# Single mutations in a minibinder against an ArsR family regulator

The surface covered by this binder lay on an ArsR family transcriptional regulator from Actinomycetes. Helices early in the target's sequence offered a patch of mixed hydrophobic and charged side chains, while a leucine-rich helix near the C-terminus and the tail beyond it offered a long, largely nonpolar strip. The binder, a 91-residue miniprotein, spanned both regions with three helices and their connecting loops.

Target sequence: MSEALPHPAVGLDDVTHQRVRLGVLVMLAEIPECAFSTLRTELQLTDGNLNRHIQVLVDAGLVSLNKGYAGNRPRTWVKLTREGRRALRAELSALEQLTARLKAANLDELSP

Starting binder: SKARDELVKSLEELIKLLRELDGGDPEILDRIRKRAEKIITDIKKLMQKIRREMPGNTDVLDILAALLTYVEFILQGIKFIAAVMARKANQ

This is the structural model for those sequences.
Amino acid sequence: MSEALPHPAVGLDDVTHQRVRLGVLVMLAEIPECAFSTLRTELQLTDGNLNRHIQVLVDAGLVSLNKGYAGNRPRTWVKLTREGRRALRAELSALEQLTARLKAANLDELSP
Amino acid sequence: SKARDELVKSLEELIKLLRELDGGDPEILDRIRKRAEKIITDIKKLMQKIRREMPGNTDVLDILAALLTYVEFILQGIKFIAAVMARKANQ
């Protein structure tokens, strides 16, 4: 028995495949621990909107928070977890799979 | 098709560059940005051509739409990294 290929969006993770949340994960892969305020500024978000997205990532185990101080000022640092690195690698694997599907597609009828 | 084959090659190179990115190397970031921008343009052109010449081929259009979304998210993430790195360099 053969089965039809799943729709390309099937298998995309709702937690990581979102503009803000993927942006956070990509930044943290290269800047492993980043202040909340830096993320807010670079993503051009309000504190509330960014906090909502960070909480989704924390709840999923993809990032962790470290609360500390810069001098006497409280500061929250956001760090990518091992699970977060795995989730980001899964996004790259999904991109590879879509590329392979495009490579296999029959476009012989398309003009040069 | 040549357009499809060139796009696949560009996507494969983008993925390779993303895996090689380490510590926000500005040269690699710039290569990723340029390639992602070209890929976005090429996906849009190929989608338009398929709609015109193969109007019933929704499977390929769905693949291209998904790829477009992925590459646009990646480009945005790369620009964020580059902005952070540029700020650090000015300290």
């Amino acid at each position: 028995m053969s089965e039809a290929l799943p729709h390309p969006a099937v298998g995309l993770d709702d937690v990581t495949h979102q503009r803000v949340r993927l942006g956070v994960l990509v930044m943290l892969a290269e800047i492993p621990e980043c202040a909340f305020s830096t993320l807010r500024t670079e993503l051009q978000l309000t504190d509330g909107n960014l906090n909502r997205h960070i909480q989704v990532l924390v709840d999923a185990g993809l990032v962790s928070l470290n609360k500390g101080y810069a001098g006497n000022r409280p500061r929250t640092w956001v760090k990518l977890t091992r699970e977060g690195r795995r989730a980001l690698r899964a996004e790259l694997s999904a991109l590879e799979q879509l590329t392979a599907r495009l490579k296999a597609a029959n476009l012989d009828e398309l003009s040069p | 098709s040549k357009a499809r084959d060139e796009l696949v090659k560009s996507l494969e190179e983008l993925i390779k560059l993303l895996r090689e990115l380490d510590g926000g190397d500005p040269e690699i970031l710039d290569r990723i940005r340029k390639r992602a921008e070209k890929i976005i343009t090429d996906i849009k052109k190929l989608m338009q051509k398929i709609r015109r010449e193969m109007p019933g081929n929704t499977d390929v259009l769905d693949i291209l739409a998904a790829l477009l979304t992925y590459v646009e998210f990646i480009l945005q993430g790369i620009k964020f990294i580059a902005a952070v790195m540029a700020r650090k360099a000015n300290q």

All structures and binding effects described here were predicted by computation, and none was measured in an experiment. Each round made one mutation in the working design, meaning the best variant so far, and compared the result with it.

## Round 1: L11V

Binder Leu11, in the first helix, rested against target Thr99. Shortening it to valine left predicted affinity about the same. Val11 still reached Thr99, and although binder Glu12 lost its salt bridge to target Lys103, that pairing apparently contributed little. The starting sequence remained the working design.

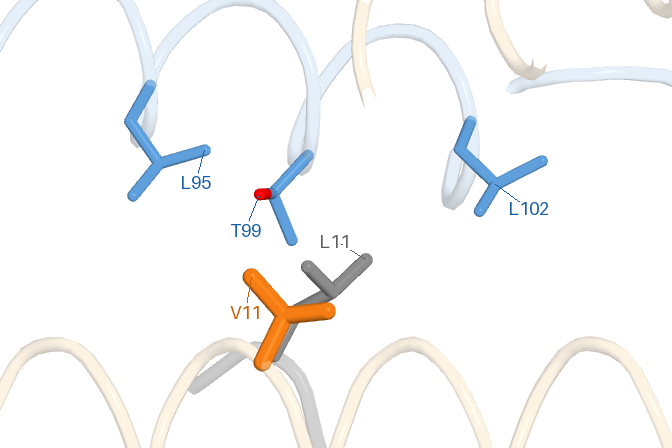
L11V beside target Leu95, Thr99 and Leu102, with the old side chain in gray, the new one in orange and target residues in blue. The close-ups each come from a single predicted structure, whose polar contacts are dashed; the text goes by what most predictions agree on, which may be fewer bonds.

## Round 2: G23N

Binder Gly23, in the loop after the first helix, hydrogen-bonded through its backbone to target Glu30. The calculation was indifferent to asparagine here, and glycine stayed. Asn23 made the same bond, which probably explained the tolerance: a backbone interaction can survive a new side chain if the loop keeps its shape.

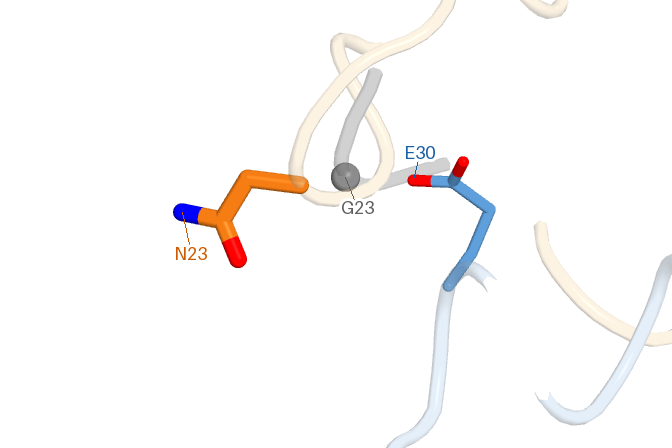
G23N next to target Glu30.

## Round 3: L21N

In the same loop, binder Leu21 lay against target Glu30 and was changed to asparagine. The predicted effect was negative, so leucine was retained. Asn21 hardly reached Glu30, and binder Tyr70 and Met85 lost contact with target Leu98 and Ile31, respectively. Leucine's nonpolar bulk may have helped seat the binder in a way that a small amide could not.

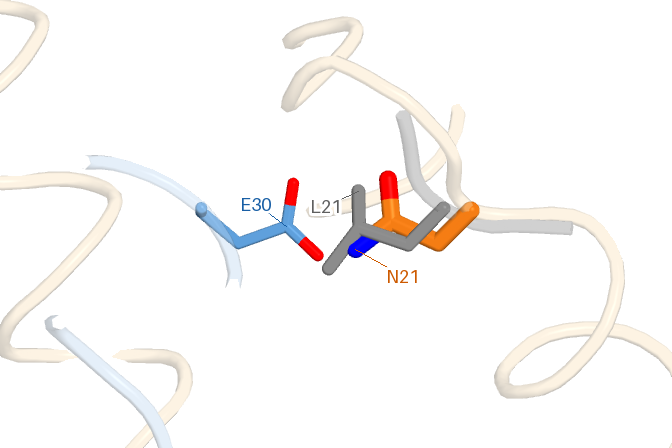
L21N next to target Glu30.

## Round 4: I74T

Binder Ile74, in the third helix, only grazed target Leu95. Replacing it with threonine had a neutral predicted effect and was not carried forward. Thr74 brushed target Leu22, while binder Tyr70 gained a hydrogen bond to the backbone of target Glu91. With such light contact, the added polarity seemed to matter little.

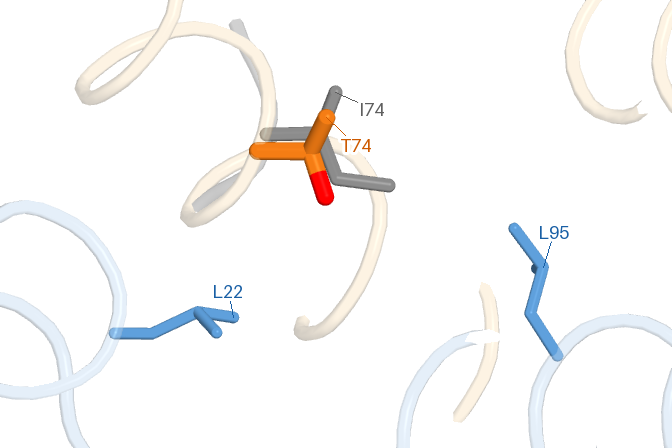
I74T with target Leu22 and Leu95.

## Round 5: R19N

The binder's Arg19, in the first helix, touched target Leu92 and formed a salt bridge with Glu96. With asparagine in its place, computed affinity was essentially unchanged, and arginine stayed. Asn19 gave up both interactions and barely reached Glu96. Salt bridges must compete with water, which may be why this one was dispensable.

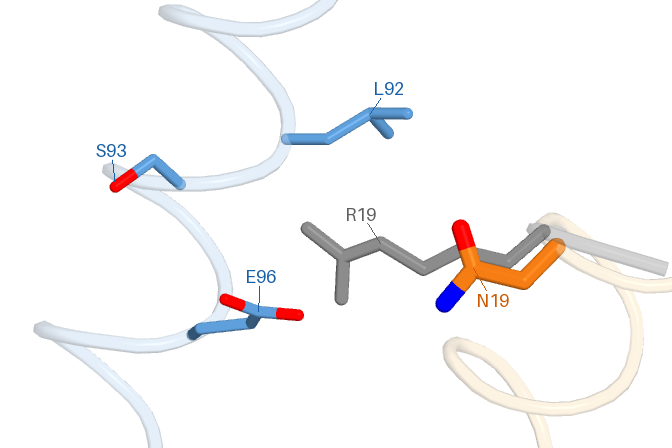
R19N near target Leu92, Ser93 and Glu96.

## Round 6: F80G

Binder Phe80, in the third helix, pressed against target Met27, Glu42 and Leu43, and mutation to glycine removed its side chain entirely. Predicted affinity was higher, and F80G entered the working design.

Gly80 made only glancing contact with Met27 and Glu42. Binder Tyr70 and Phe73 also left target His17, and binder Gln76 left target Arg19. Lost contacts alone did not explain a gain, but one inference was that the ring had been too bulky for the helix to settle comfortably. A side chain can touch the target without helping.

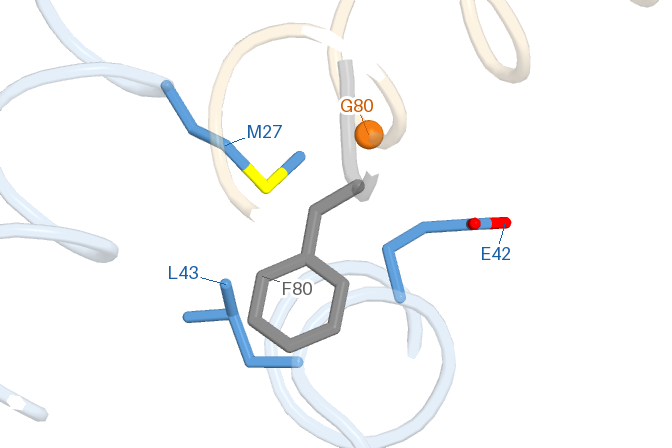
F80G facing target Met27, Glu42 and Leu43.

## Round 7: L18V

On the new working design, valine replaced binder Leu18, a first-helix residue touching target Leu92. The calculation favored neither version, so leucine remained. Val18 kept the contact, suggesting that a shorter hydrophobic side chain was enough.

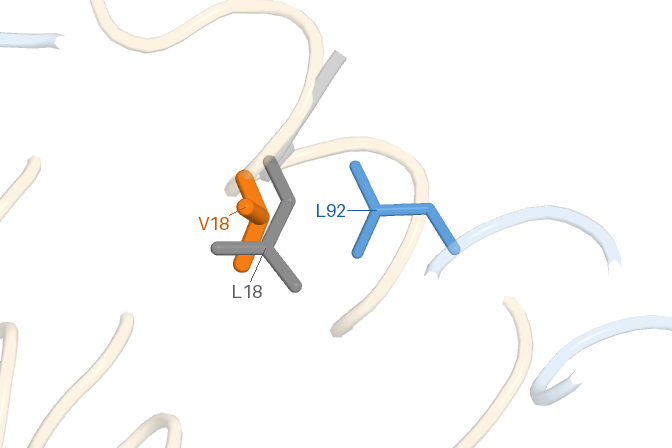
L18V against target Leu92.

## Round 8: G77A

Binder Gly77, in the third helix, sat just within reach of target Gly23, Val26, Met27 and Leu43. Alanine made no appreciable difference to predicted affinity and was not adopted. Its methyl group nestled against target Gly23 and Val26, while a backbone hydrogen bond to target Glu30 shifted from binder Gly24 to Asp22, and binder Tyr70 lost its hydrogen bond to target Glu91. The gains and losses may have cancelled.

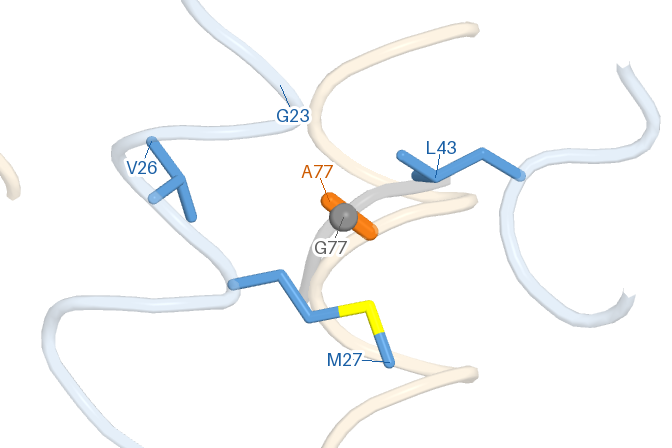
G77A among target Gly23, Val26, Met27 and Leu43.

## Round 9: G77L

The same lightly contacting binder Gly77 was next changed to leucine. This was strongly disfavored by the calculation and was discarded. Leu77 met target Gly23, Val26 and Met27, and binder Ile81 and Val84 gained contacts with target Ile31 and Thr38, respectively. Despite the added contacts, a space that accepted a methyl group was probably too tight for leucine.

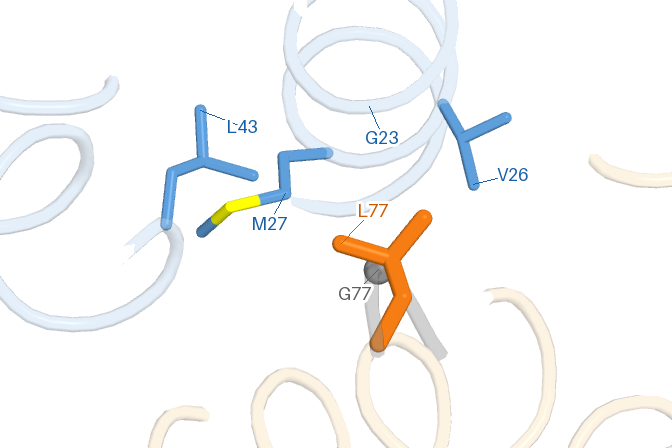
G77L among target Gly23, Val26, Met27 and Leu43.

## Round 10: I63W

Binder Ile63, early in the third helix, fitted against target Leu98, Arg101 and Leu102. Tryptophan lowered predicted affinity, and isoleucine was kept. Trp63 held on to Arg101 but lost both leucines. Its broad, rigid ring likely matched this hydrophobic surface less well than a compact aliphatic side chain.

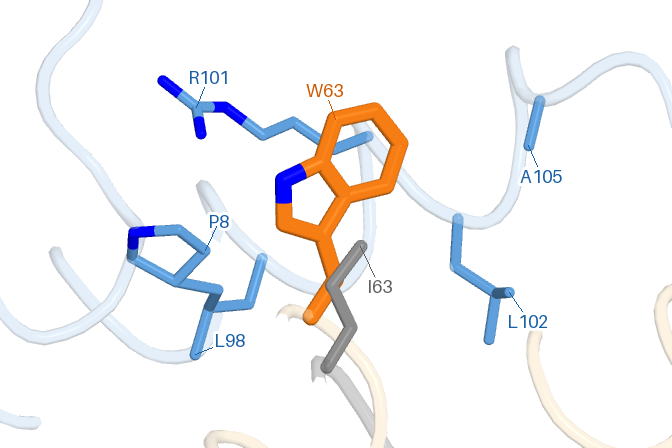
I63W with target Leu98, Arg101 and Leu102.

## Round 11: M54Q

Binder Met54, in the loop after the second helix, lay along Leu107, Glu109 and Leu110 of the target's tail. The predicted effect of glutamine was neutral, leaving methionine in place. Gln54 touched target Asp108 and Leu110 and hydrogen-bonded to the Asp108 backbone. Binder Asn57 gained a bond to the backbone of target Asn106, while binder Val60 lost target Leu107. Polar interactions appeared to compensate for lost hydrophobic ones.

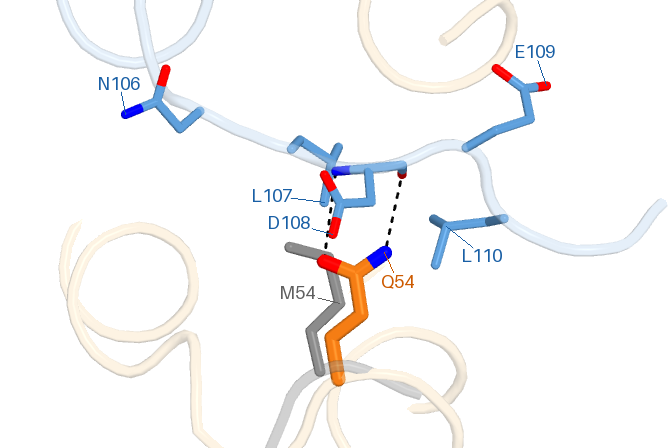
M54Q alongside target Leu107, Asp108, Glu109 and Leu110.

## Round 12: M54N

Binder Met54, with those same tail contacts, was then changed to the shorter amide asparagine. Predicted affinity again held level, and the working design stood. Asn54 traded methionine's packing for a hydrogen bond to target Glu109, suggesting that the tail could be engaged in several comparable ways.

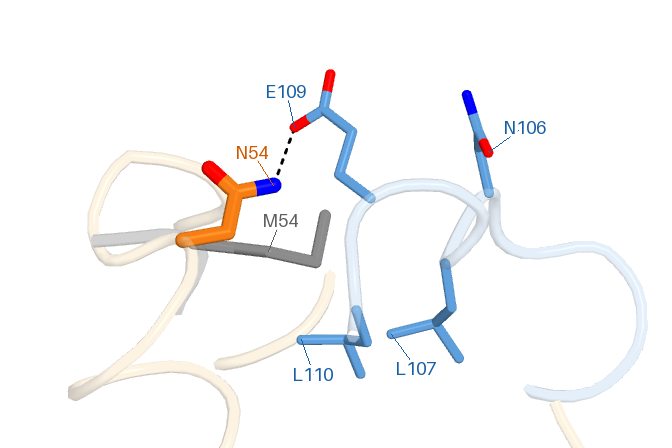
M54N alongside target Asn106, Leu107, Glu109 and Leu110.

## Round 13: G77I

Isoleucine was placed at binder Gly77, which had skimmed target Gly23, Val26, Met27 and Leu43. The predicted effect was negative, and glycine stayed. Ile77 touched target Gly23 and Val26, just as alanine had, so the contact partners alone did not explain the difference. Crowding was the likely cause, since both large side chains were penalized, leucine more heavily.

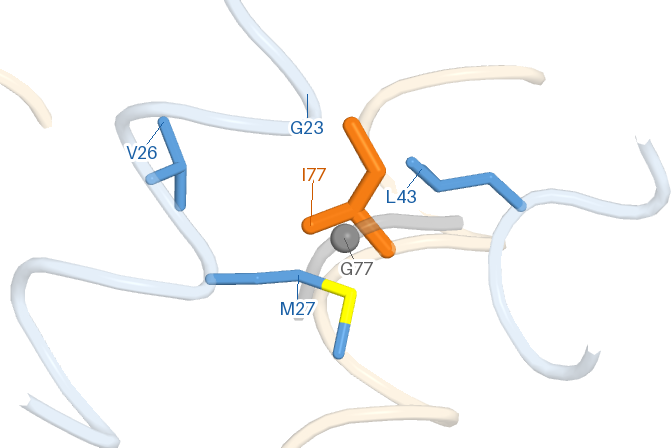
G77I among target Gly23, Val26, Met27 and Leu43.

## Round 14: Y70K

In the working design, third-helix Tyr70 contacted target Leu22, Glu91, Leu95 and Leu98 and hydrogen-bonded to Glu91. Its mutation to lysine was favored by the calculation, and Y70K was carried forward with F80G.

Lys70 formed a salt bridge with Glu91 while still lying against Leu95 and Leu98. Lysine plausibly suited this site because its hydrocarbon stem could cover the leucines while its charged tip reached the acid. Elsewhere, binder Gln76 gained a hydrogen bond to target Arg19, and binder Asp22 came close to the similarly charged target Glu30.

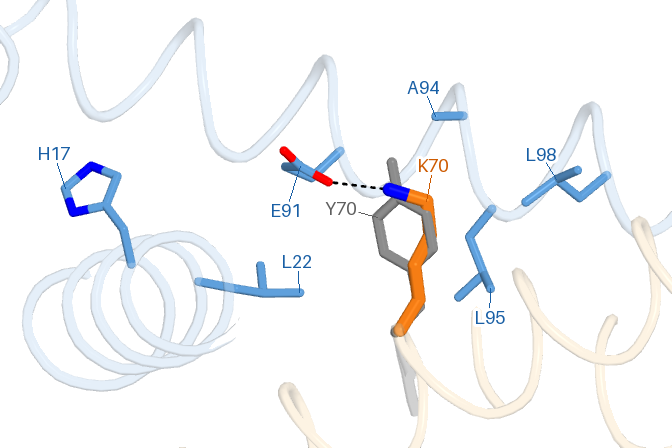
Y70K with target Leu22, Glu91, Leu95 and Leu98.

## Round 15: L67Q

Binder Leu67, a helical turn earlier, leaned on target Leu98 and Leu102. Glutamine produced about the same computed affinity and was not kept. Gln67 touched target Leu95 and Leu98 and hydrogen-bonded to Thr99, while binder Val8 and Val71 picked up Thr99 and Leu95, respectively. Finding a polar partner may have offset the cost of placing an amide among leucines.

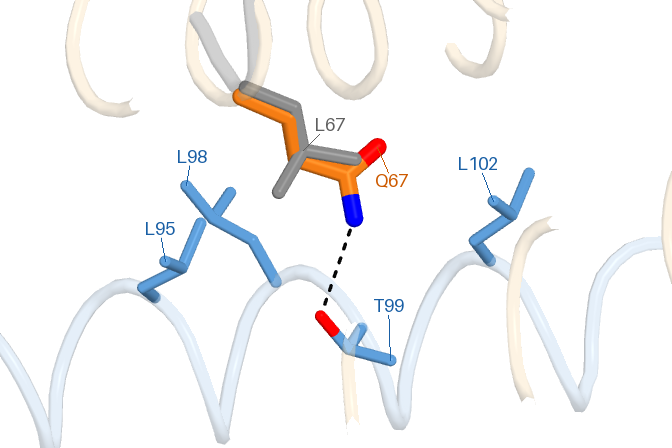
L67Q near target Leu95, Leu98, Thr99 and Leu102.

## Round 16: F73G

Binder Phe73, in the third helix, covered target Gln18, Arg19 and Leu22. Cutting it back to glycine was neither favored nor disfavored by the calculation, so phenylalanine remained. Gly73 scarcely met the target, but binder Thr69 reached target Arg19, and binder Lys70 gained a hydrogen bond to target His17 and contact with Leu22. These neighbors may have made up for the missing ring.

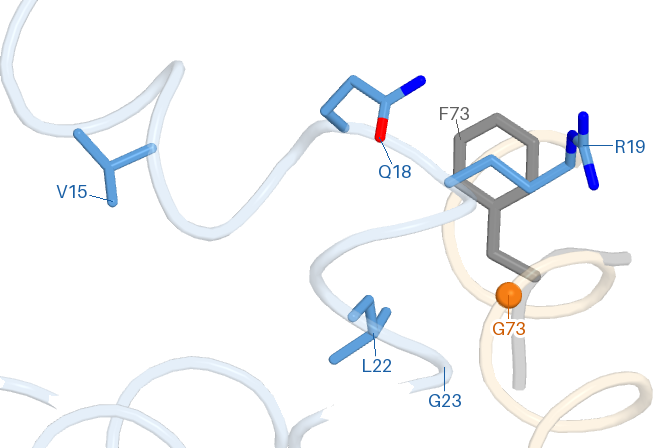
F73G opposite target Gln18, Arg19 and Leu22.

## Round 17: G80K

Binder Gly80, in faint contact with target Met27 and Glu42, was changed to lysine. Predicted affinity was far lower, and glycine was retained. Lys80 lay against Met27 without forming a salt bridge to Glu42. Binder Phe73 lost target Gln18, and binder Gln76 lost both target Leu43 and its hydrogen bond to target Arg19. As with phenylalanine, bulk here probably interfered with the seating of the helix, and an unpaired charge may have added to the cost.

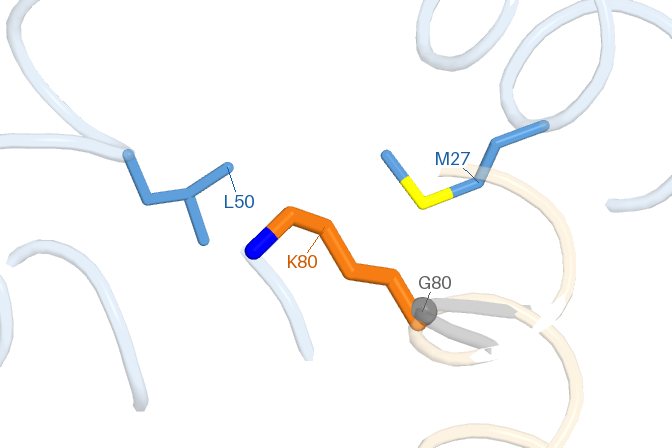
G80K near target Met27 and Leu50, with the old binder overlaid on the new pose.

## Round 18: Q76D

Binder Gln76, in the third helix, touched target Arg19 and Leu43 and hydrogen-bonded to the arginine. Substituting aspartate had no clear predicted effect, and glutamine stayed. Asp76 formed a salt bridge with target Arg19 but gave up the packing, apparently an even exchange.

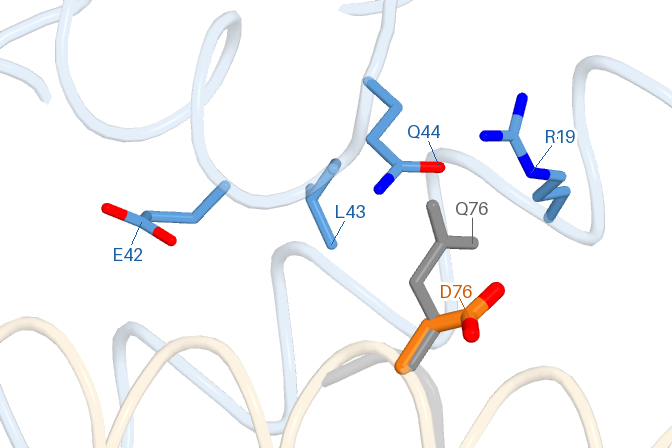
Q76D with target Arg19, Glu42, Leu43 and Gln44.

## Round 19: Q76W

Tryptophan was also tried in place of binder Gln76, against target Arg19 and Leu43. The calculation disfavored it, and it was set aside. Trp76 contacted target Val20, Leu43 and Leu45 and hydrogen-bonded to the Leu43 backbone, while binder Phe73 exchanged target Gln18 for Val20. Although binder Thr69 now touched target Arg19, the ring lacked the polar link to that arginine made by both glutamine and aspartate. That loss, or its bulk, may have outweighed the new packing.

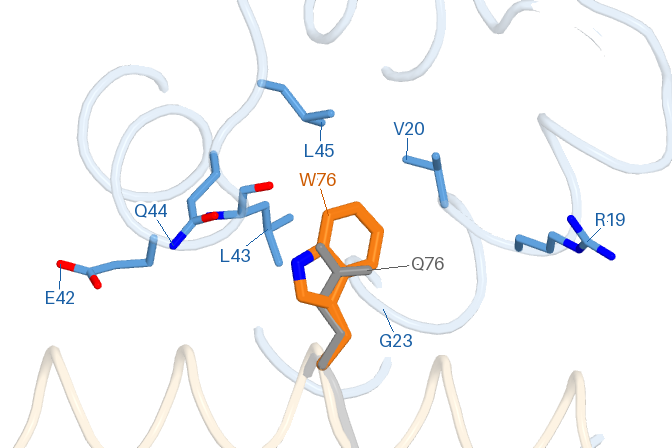
Q76W with target Arg19, Val20, Leu43 and Leu45.

## The resulting design: F80G and Y70K

The best design overall carried F80G and Y70K. Its predicted affinity was far higher than that of the starting binder, and its interface was modelled with confidence.

Final binder: SKARDELVKSLEELIKLLRELDGGDPEILDRIRKRAEKIITDIKKLMQKIRREMPGNTDVLDILAALLTKVEFILQGIKGIAAVMARKANQ

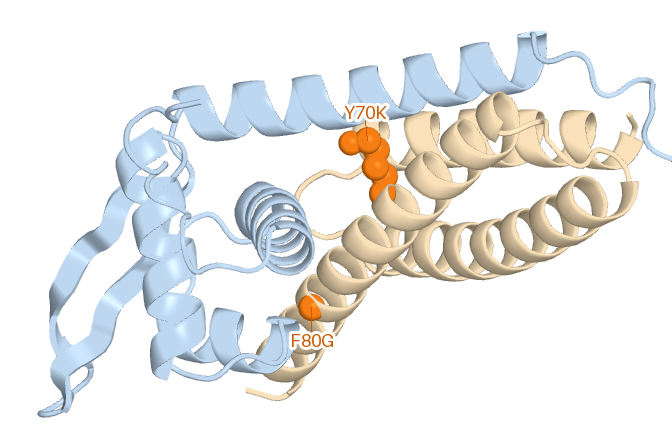
The whole final complex, with the target in pale blue, the binder in pale orange and the changes F80G and Y70K as orange spheres.

## What the predictions favored against this target

Along the target's leucine-rich helix, the modelled interface rested on nonpolar binder residues, including Leu7, Val8, Ile15, Ile63, Leu64 and Leu67. The predictions favored compact isoleucine over tryptophan at binder position 63, and lysine over tyrosine at 70, where one side chain could serve both target Glu91 and the adjacent leucines. Binder Arg4, Lys49 and Glu53 hydrogen-bonded to the backbone of the target's C-terminal stretch, though they were never varied.

On the other patch, the predictions favored leaving room: glycine at binder position 80, and glycine or alanine at 77. Position 76 did best with a polar partner for target Arg19, and position 21 with leucine rather than asparagine beside target Glu30. Binder Ile81 and Val84 supplied hydrophobic contacts and Arg87 paired with target Glu42, all untested by mutation.

Binder positions 11, 18, 19, 23, 54, 67, 73 and 74 tolerated the individual substitutions tried, without predicted gain. What the calculations most clearly advised against was a large side chain at binder position 77 or 80, facing the surface around target Val26 and Met27, even when it added contacts.